# Reading an antibody interface with the acyl carrier protein MbtL

The target is MbtL, a small acyl carrier protein from Mycobacteriales. The site considered here spans helices and loops, where many aspartates lie among hydrophobic side chains.

Target sequence: MSTEVAEKLEKILRGELAVSANEITRDKLLIDDLGLDSVGFALGLVLIEEQFGVTLTEDQLLVCDSFGDLVDIVSAGQATASSEATSALAE

The binder is an antibody Fv, starting from these sequences: VH: EVQLVESGGGLVKPGGSLRLSCAASGFTFSLSNMHWVRQAPGKGLEWVSSINALGTRKYYADSVKGRFTISRDNSGNSLFLQMNSLRVEDTAVYYCARTRQSMDPGGGLVYLSNWGQGTLVTVSS VL: QSVLTQTPSASGTPGQRVTISCSGSRSNIGARSVYWFQQFPGAAPQLLIYRNNNRPSGVPARFSGSKSDTSASLAISGLRSEDEAHYYCAARDASTNGWVFGGGTKVTVL

Binder residues are marked HC for the heavy chain or LC for the light chain, and numbering runs sequentially along each chain, without an antibody numbering scheme. Every structure and outcome here is a computational prediction, not a laboratory measurement.

At the start, CDR-H1 lies against target D59, Q60 and V63, while CDR-H2 reaches target D69, D72 and I73. CDR-H3 meets target L62 and D65, and the light chain contacts target D27, L29, D32, D33 and D65. Each mutant is made from, and compared with, the best design so far, called the template.

## The heavy-chain loops

HC N33L, in CDR-H1, improves predicted binding. The asparagine only grazes target V63 and D65, whereas leucine rests against D65. Leucine cannot hydrogen-bond through its side chain, so the benefit may come from a closer fit in this setting. This mutant becomes the template.

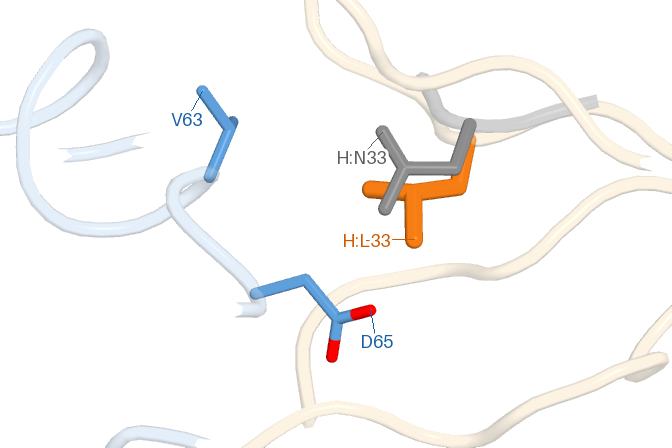
HC N33L is shown beside target V63 and D65, with the old side chain gray, the new one orange and target residues blue. Dashes in these pictures mark polar contacts in a single prediction; some don't hold up in repeat predictions, and the text doesn't count them.

With HC N52E, in CDR-H2, the modelled interaction gets much weaker. The asparagine sits against target D69 and hydrogen-bonds to it, while the glutamate mutant cannot be placed reliably on the target. Replacing a neutral hydrogen-bond donor with a negative charge beside an aspartate probably creates repulsion. The template keeps HC N52.

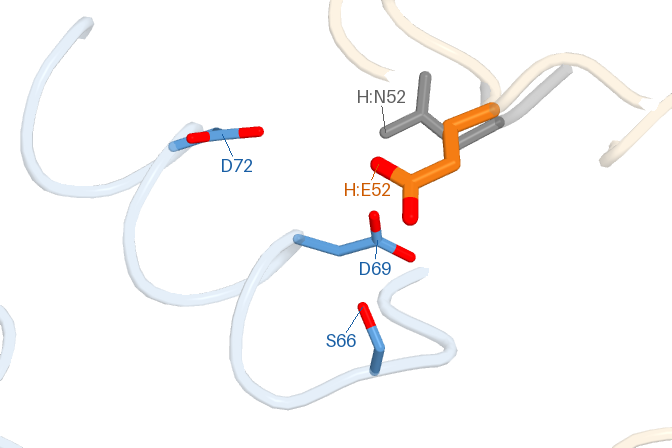
HC N52E is laid onto the template's pose, near target S66, D69 and D72.

HC P105L, in CDR-H3, leaves predicted binding essentially unchanged. A hydrogen bond from the proline's backbone to target S38 gives way to a glancing contact. Meanwhile, HC L31 gains contact with target Q60, and HC Q101 with target V63, which may offset the loss. The substitution is not carried forward.

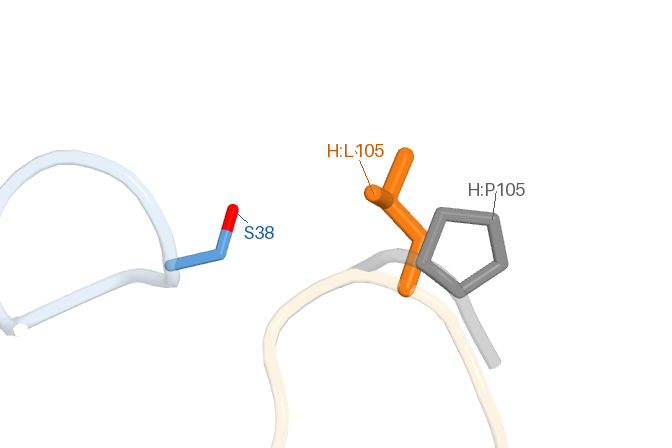
HC P105L is shown next to target S38.

HC Q101L, in the same loop, gives a poorer predicted binder. Glutamine lightly brushes target D59, L62 and V63, and leucine settles against L62. Pairing two leucines looks favorable, so the contacts do not explain the decline. The template stays as it is.

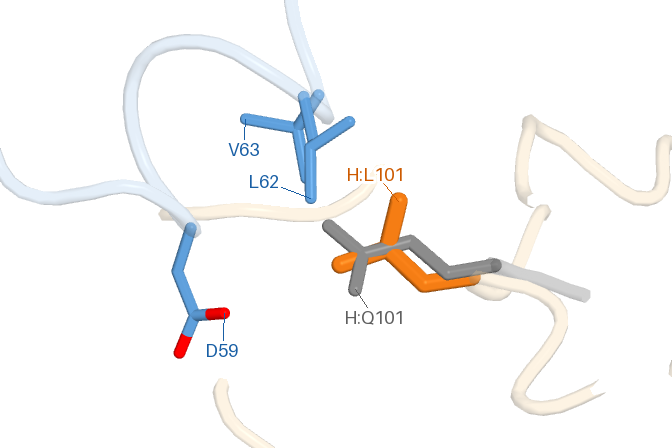
HC Q101L is shown with target D59, L62 and V63.

The mutant combining HC Q101W with LC A31N, in CDR-L1, is predicted to bind worse. Tryptophan reaches a hydrophobic patch of target I31, F41 and L62, while LC position 31 remains on the fringe of target D33. HC L109 gains contact with target I31, and LC S33 gains a backbone hydrogen bond to target D32, but HC L54 and HC T56 lose their hold on target D72.

The bulky ring may shift the antibody at the expense of CDR-H2, although the effects of the two substitutions cannot be separated. Neither is kept.

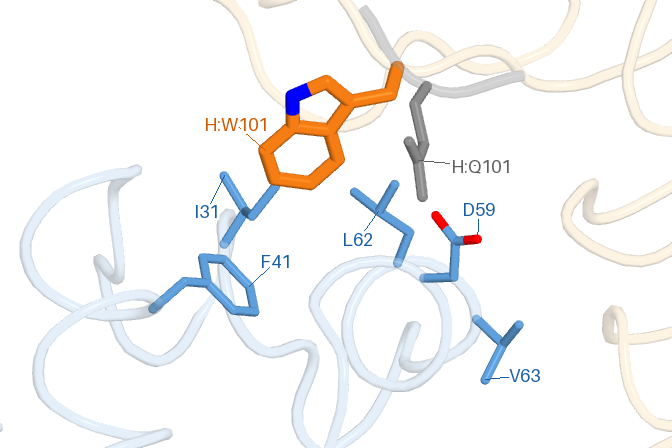
HC Q101W is shown among target I31, F41, D59, L62 and V63.

## The light-chain loops and the surface around target D65

LC R92S, in CDR-L3, greatly reduces predicted binding. Arginine forms a salt bridge with target D65 and leans on target L29, whereas the short serine makes no lasting contact. Elsewhere, HC Y59 gains a hydrogen bond to target D27, and LC S33 loses one to target D32. Removing a long, positive partner for the aspartate is the likely cost, and serine is not adopted.

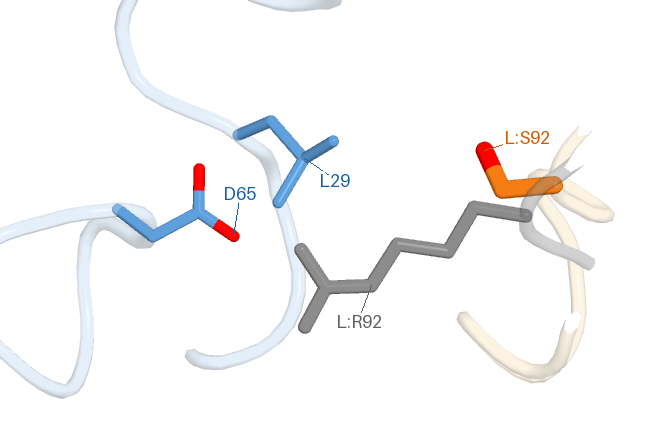
LC R92S is shown with target L29 and D65.

LC N97Y, also in CDR-L3, makes a much poorer predicted binder. Asparagine hydrogen-bonds to the backbone of target D27, while tyrosine merely lies against that residue. The bond from LC S33 to target D32 also disappears, though HC L31 gains contact with target Q60. A backbone hydrogen bond demands a particular distance and angle, which the larger side chain probably cannot meet. The template retains asparagine.

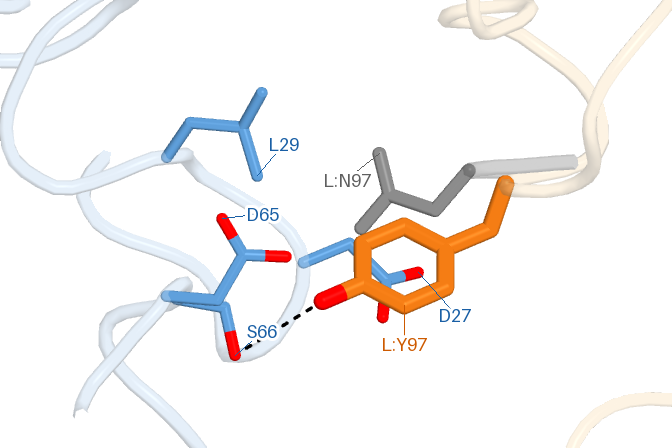
LC N97Y is shown near target D27, L29, D65 and S66.

When HC L33I is paired with HC G108N, in CDR-H3, predicted binding stays about the same. Isoleucine touches target D65 as leucine does. Where glycine only skims target I31, the new asparagine fits against target I31 and L62 and hydrogen-bonds to the L62 backbone.

HC L31 and HC Y59 also gain contacts with target Q60 and D27, respectively, while LC S33 loses its bond to target D32. Added contacts need not amount to a net benefit, and neither substitution is retained.

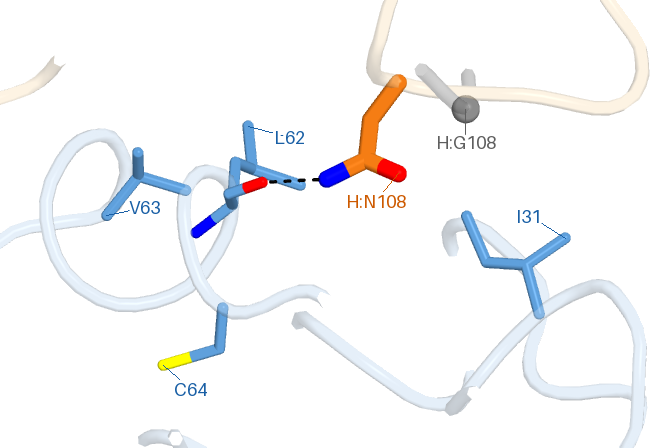
HC G108N is shown with target I31, L62, V63 and C64.

LC V34A, in CDR-L1, makes no appreciable difference to predicted binding. Neither valine nor alanine has a persistent contact with the target. The hydrogen bond between LC S33 and target D32 is lost here too, suggesting that its loss alone does not explain the large declines with LC R92S and LC N97Y. The template is unchanged.

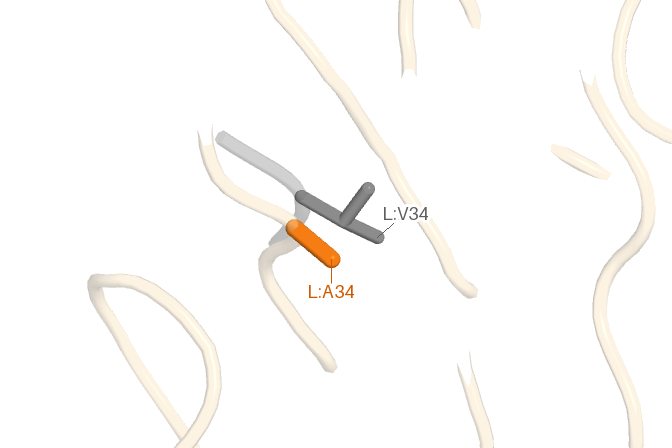
LC V34A is shown with no target residue close enough to be drawn.

With LC A31P, the modelled interaction is about as strong as before. Alanine has only a marginal contact with target D33, and proline has similarly faint ones with target D32 and D33. LC S33 gains a backbone hydrogen bond to target D32. The loop seems to accommodate proline's restricted backbone without profiting from it, and alanine stays.

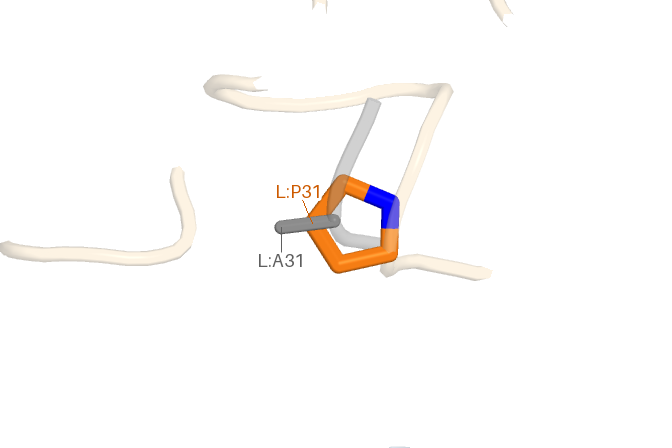
LC A31P is shown without target residues, as none is near enough to be drawn.

LC R92K is predicted to bind better. Lysine preserves the salt bridge to target D65 while giving up arginine's contact with target L29. HC L31 gains contact with target Q60, HC Y59 hydrogen-bonds to target D27, and LC S33 loses its bond to target D32.

Read alongside the serine mutant, this suggests that a positive charge within reach of target D65 matters more than touching target L29. The advantage over arginine is less clear, though lysine's smaller charged tip may fit more easily. This mutant becomes the template, now carrying HC N33L and LC R92K.

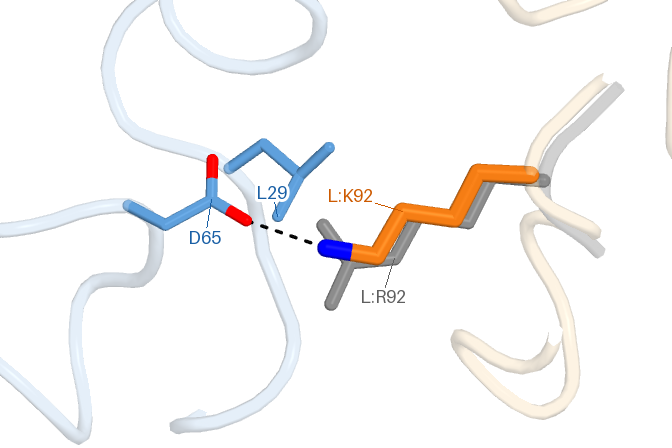
LC R92K is shown beside target L29 and D65.

## CDR-H2 and the helix bearing target D69 and D72

HC L54E sharply reduces predicted binding. Leucine lies across target D72 and I73, and with glutamate the model finds no dependable binding arrangement. The substitution probably both removes a nonpolar partner for the isoleucine and brings a negative charge up to the aspartate. Leucine stays in the template.

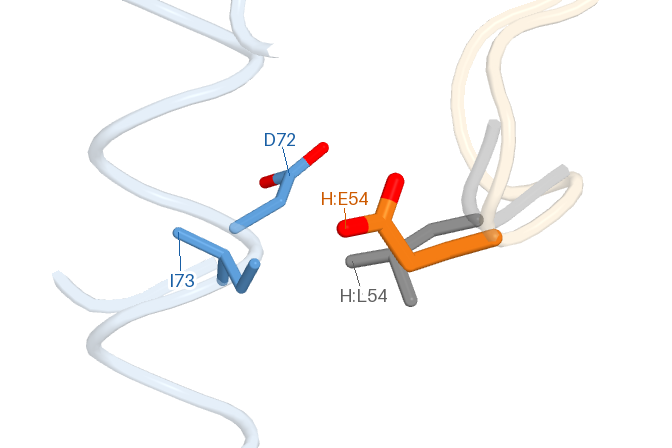
HC L54E is laid onto the template's pose, beside target D72 and I73.

Together, HC R57L and LC A31F give a far poorer predicted binder. The arginine forms salt bridges with target D27 and D69 and lies against target R26, G68 and D69. Leucine still touches target G68 and D69 but cannot pair with a charge. LC position 31 has no consistent target contact as either alanine or phenylalanine. The lost salt bridges are a plausible cause, but neither substitution is tested alone, and neither is carried forward.

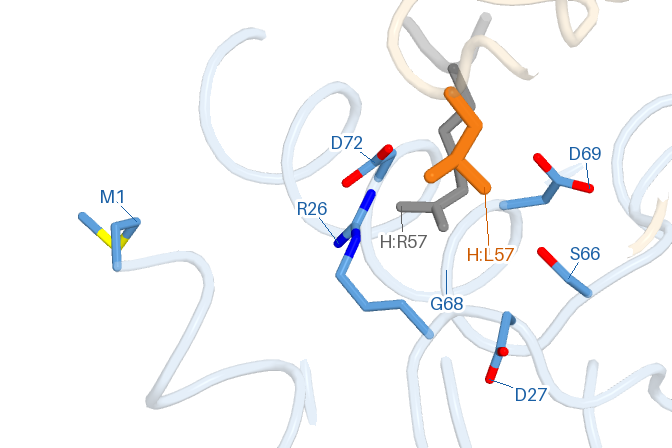
HC R57L is shown with nearby target residues, including R26, D27, G68, D69 and D72.

The modelled interaction gets much weaker with HC T56D. Threonine nestles against target D72 and hydrogen-bonds to it, while the aspartate mutant has no trustworthy pose and is set aside. As with HC N52E and HC L54E, an acid replaces a neutral residue facing an aspartate, so charge repulsion is a reasonable shared explanation.

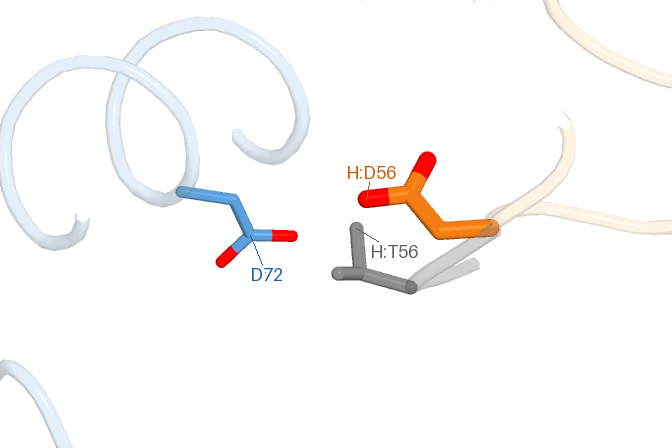
HC T56D is laid onto the template's pose, next to target D72.

## CDR-H1, CDR-H3 and CDR-L1

Combining HC L33N, which restores the starting residue, with HC S113M, in CDR-H3, improves predicted binding. In place of leucine's simple contact with target D65, asparagine now hydrogen-bonds to that aspartate and to the backbone of target V63. HC position 113 makes no sustained target contact before or after.

Other contacts rearrange as well. HC R100 gains a salt bridge to target D59, and HC R57 gains one to target D72, plus a hydrogen bond to the backbone of target G68. HC R57 gives up its bridge to target D27, and both it and HC N52 lose close packing with target D69.

Earlier, leucine is favored over asparagine at HC position 33, so the preference may depend on the surrounding sequence, or methionine may help indirectly through the loop's shape. Neither substitution can take sole credit. Both enter the template.

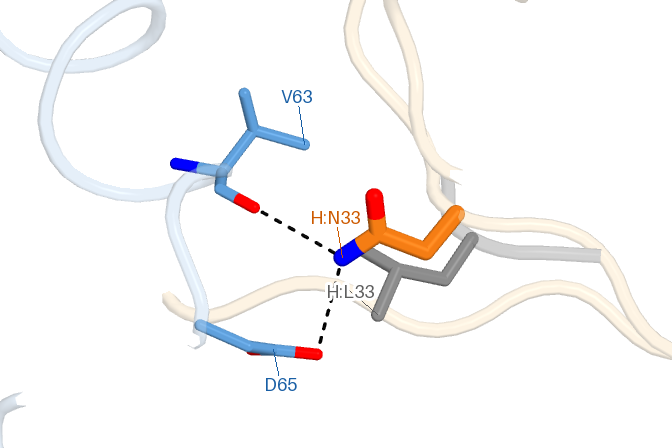
HC L33N is shown with target V63 and D65.

Predicted binding is effectively unchanged by HC R100W, in CDR-H3. The salt bridge to target D59 disappears, and tryptophan finds no stable partner on the target. HC Q101 trades contact with target I31 for a hydrogen bond to the backbone of target L62. Either that exchange compensates or this salt bridge contributes little. The template keeps arginine.

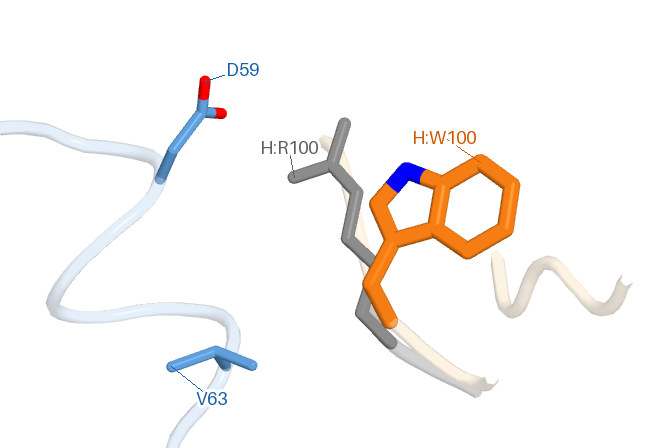
HC R100W is shown near target D59 and V63.

HC S32P, in CDR-H1, is predicted to bind worse. Serine's faint contact with target V63 fades, and in the neighboring loop HC R57 loses its contact with target R26 and its bond to the backbone of target G68. Proline restricts the backbone and lacks an amide hydrogen, so it may disturb how the loops sit together. It is not kept.

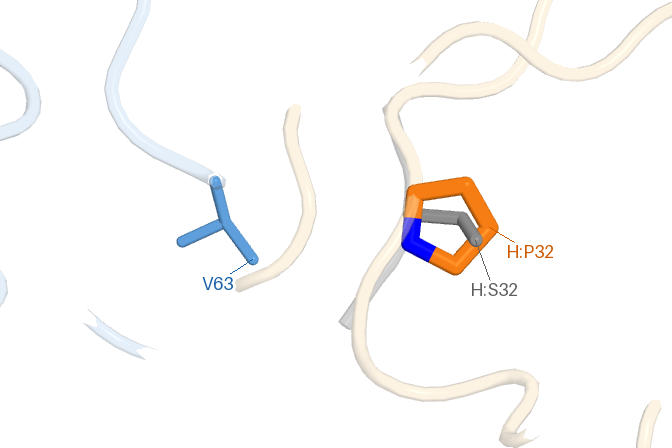
HC S32P is shown beside target V63.

LC S33N, in CDR-L1, reduces predicted binding. Like serine, asparagine hydrogen-bonds to target D32 through both backbone and side chain, and it also presses against that residue. HC R100 gains packing with target D59, and HC Q101 bonds to the backbone of target L62, but HC R57 loses contacts with target R26 and G68. The larger side chain may nudge the whole Fv, exacting a cost elsewhere in the interface. Serine remains.

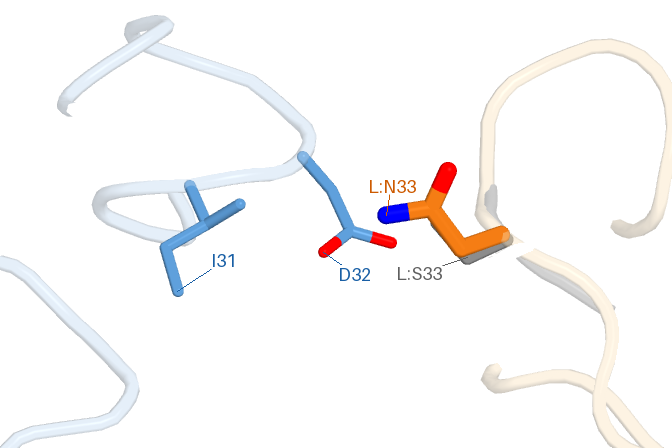
LC S33N is shown with target I31 and D32.

## The interface as a whole

The best design overall is the template produced by HC L33N with HC S113M. Because HC position 33 returns to asparagine, it differs from the start only by LC R92K and HC S113M. It is predicted to bind far better than the starting design, and its interface is modelled with confidence.

Final sequences: VH: EVQLVESGGGLVKPGGSLRLSCAASGFTFSLSNMHWVRQAPGKGLEWVSSINALGTRKYYADSVKGRFTISRDNSGNSLFLQMNSLRVEDTAVYYCARTRQSMDPGGGLVYLMNWGQGTLVTVSS VL: QSVLTQTPSASGTPGQRVTISCSGSRSNIGARSVYWFQQFPGAAPQLLIYRNNNRPSGVPARFSGSKSDTSASLAISGLRSEDEAHYYCAAKDASTNGWVFGGGTKVTVL

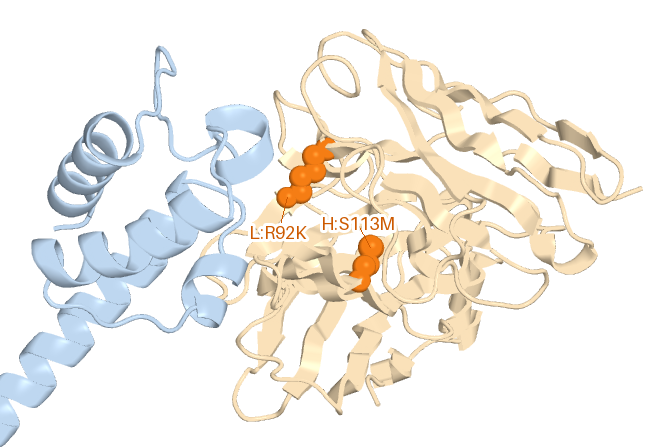
The final complex is shown with the target pale blue, the binder pale orange and the side chains that differ from the start as orange spheres.

The predictions favor a binder that meets this acidic surface with well-placed positive charges and compact hydrogen-bonding groups. At LC position 92 they favor a positive side chain for target D65, with lysine ahead of arginine. HC R57 and LC R32 supply salt bridges to target D72 and D33, respectively, although the former is changed only in a pair and the latter is untested. The charge at HC R100 appears replaceable.

Small polar residues are favored at HC N52, HC T56, LC S33 and LC N97, which bond to target D69, D72, D32 and the D27 backbone, respectively. HC N33 adds hydrogen bonds around target V63 and D65 in the final setting. Nonpolar contact comes from HC L54 against target I73, and from the untested HC M103 and HC L109 around target L62, I31 and F41.

Above all, the predictions argue against acidic residues at HC positions 52, 54 and 56, and against stripping the charge from LC position 92. They also disfavor the larger replacements tried at LC positions 33 and 97, proline at HC position 32, and exchanging HC Q101 for a hydrophobic residue simply because a hydrophobic patch lies nearby.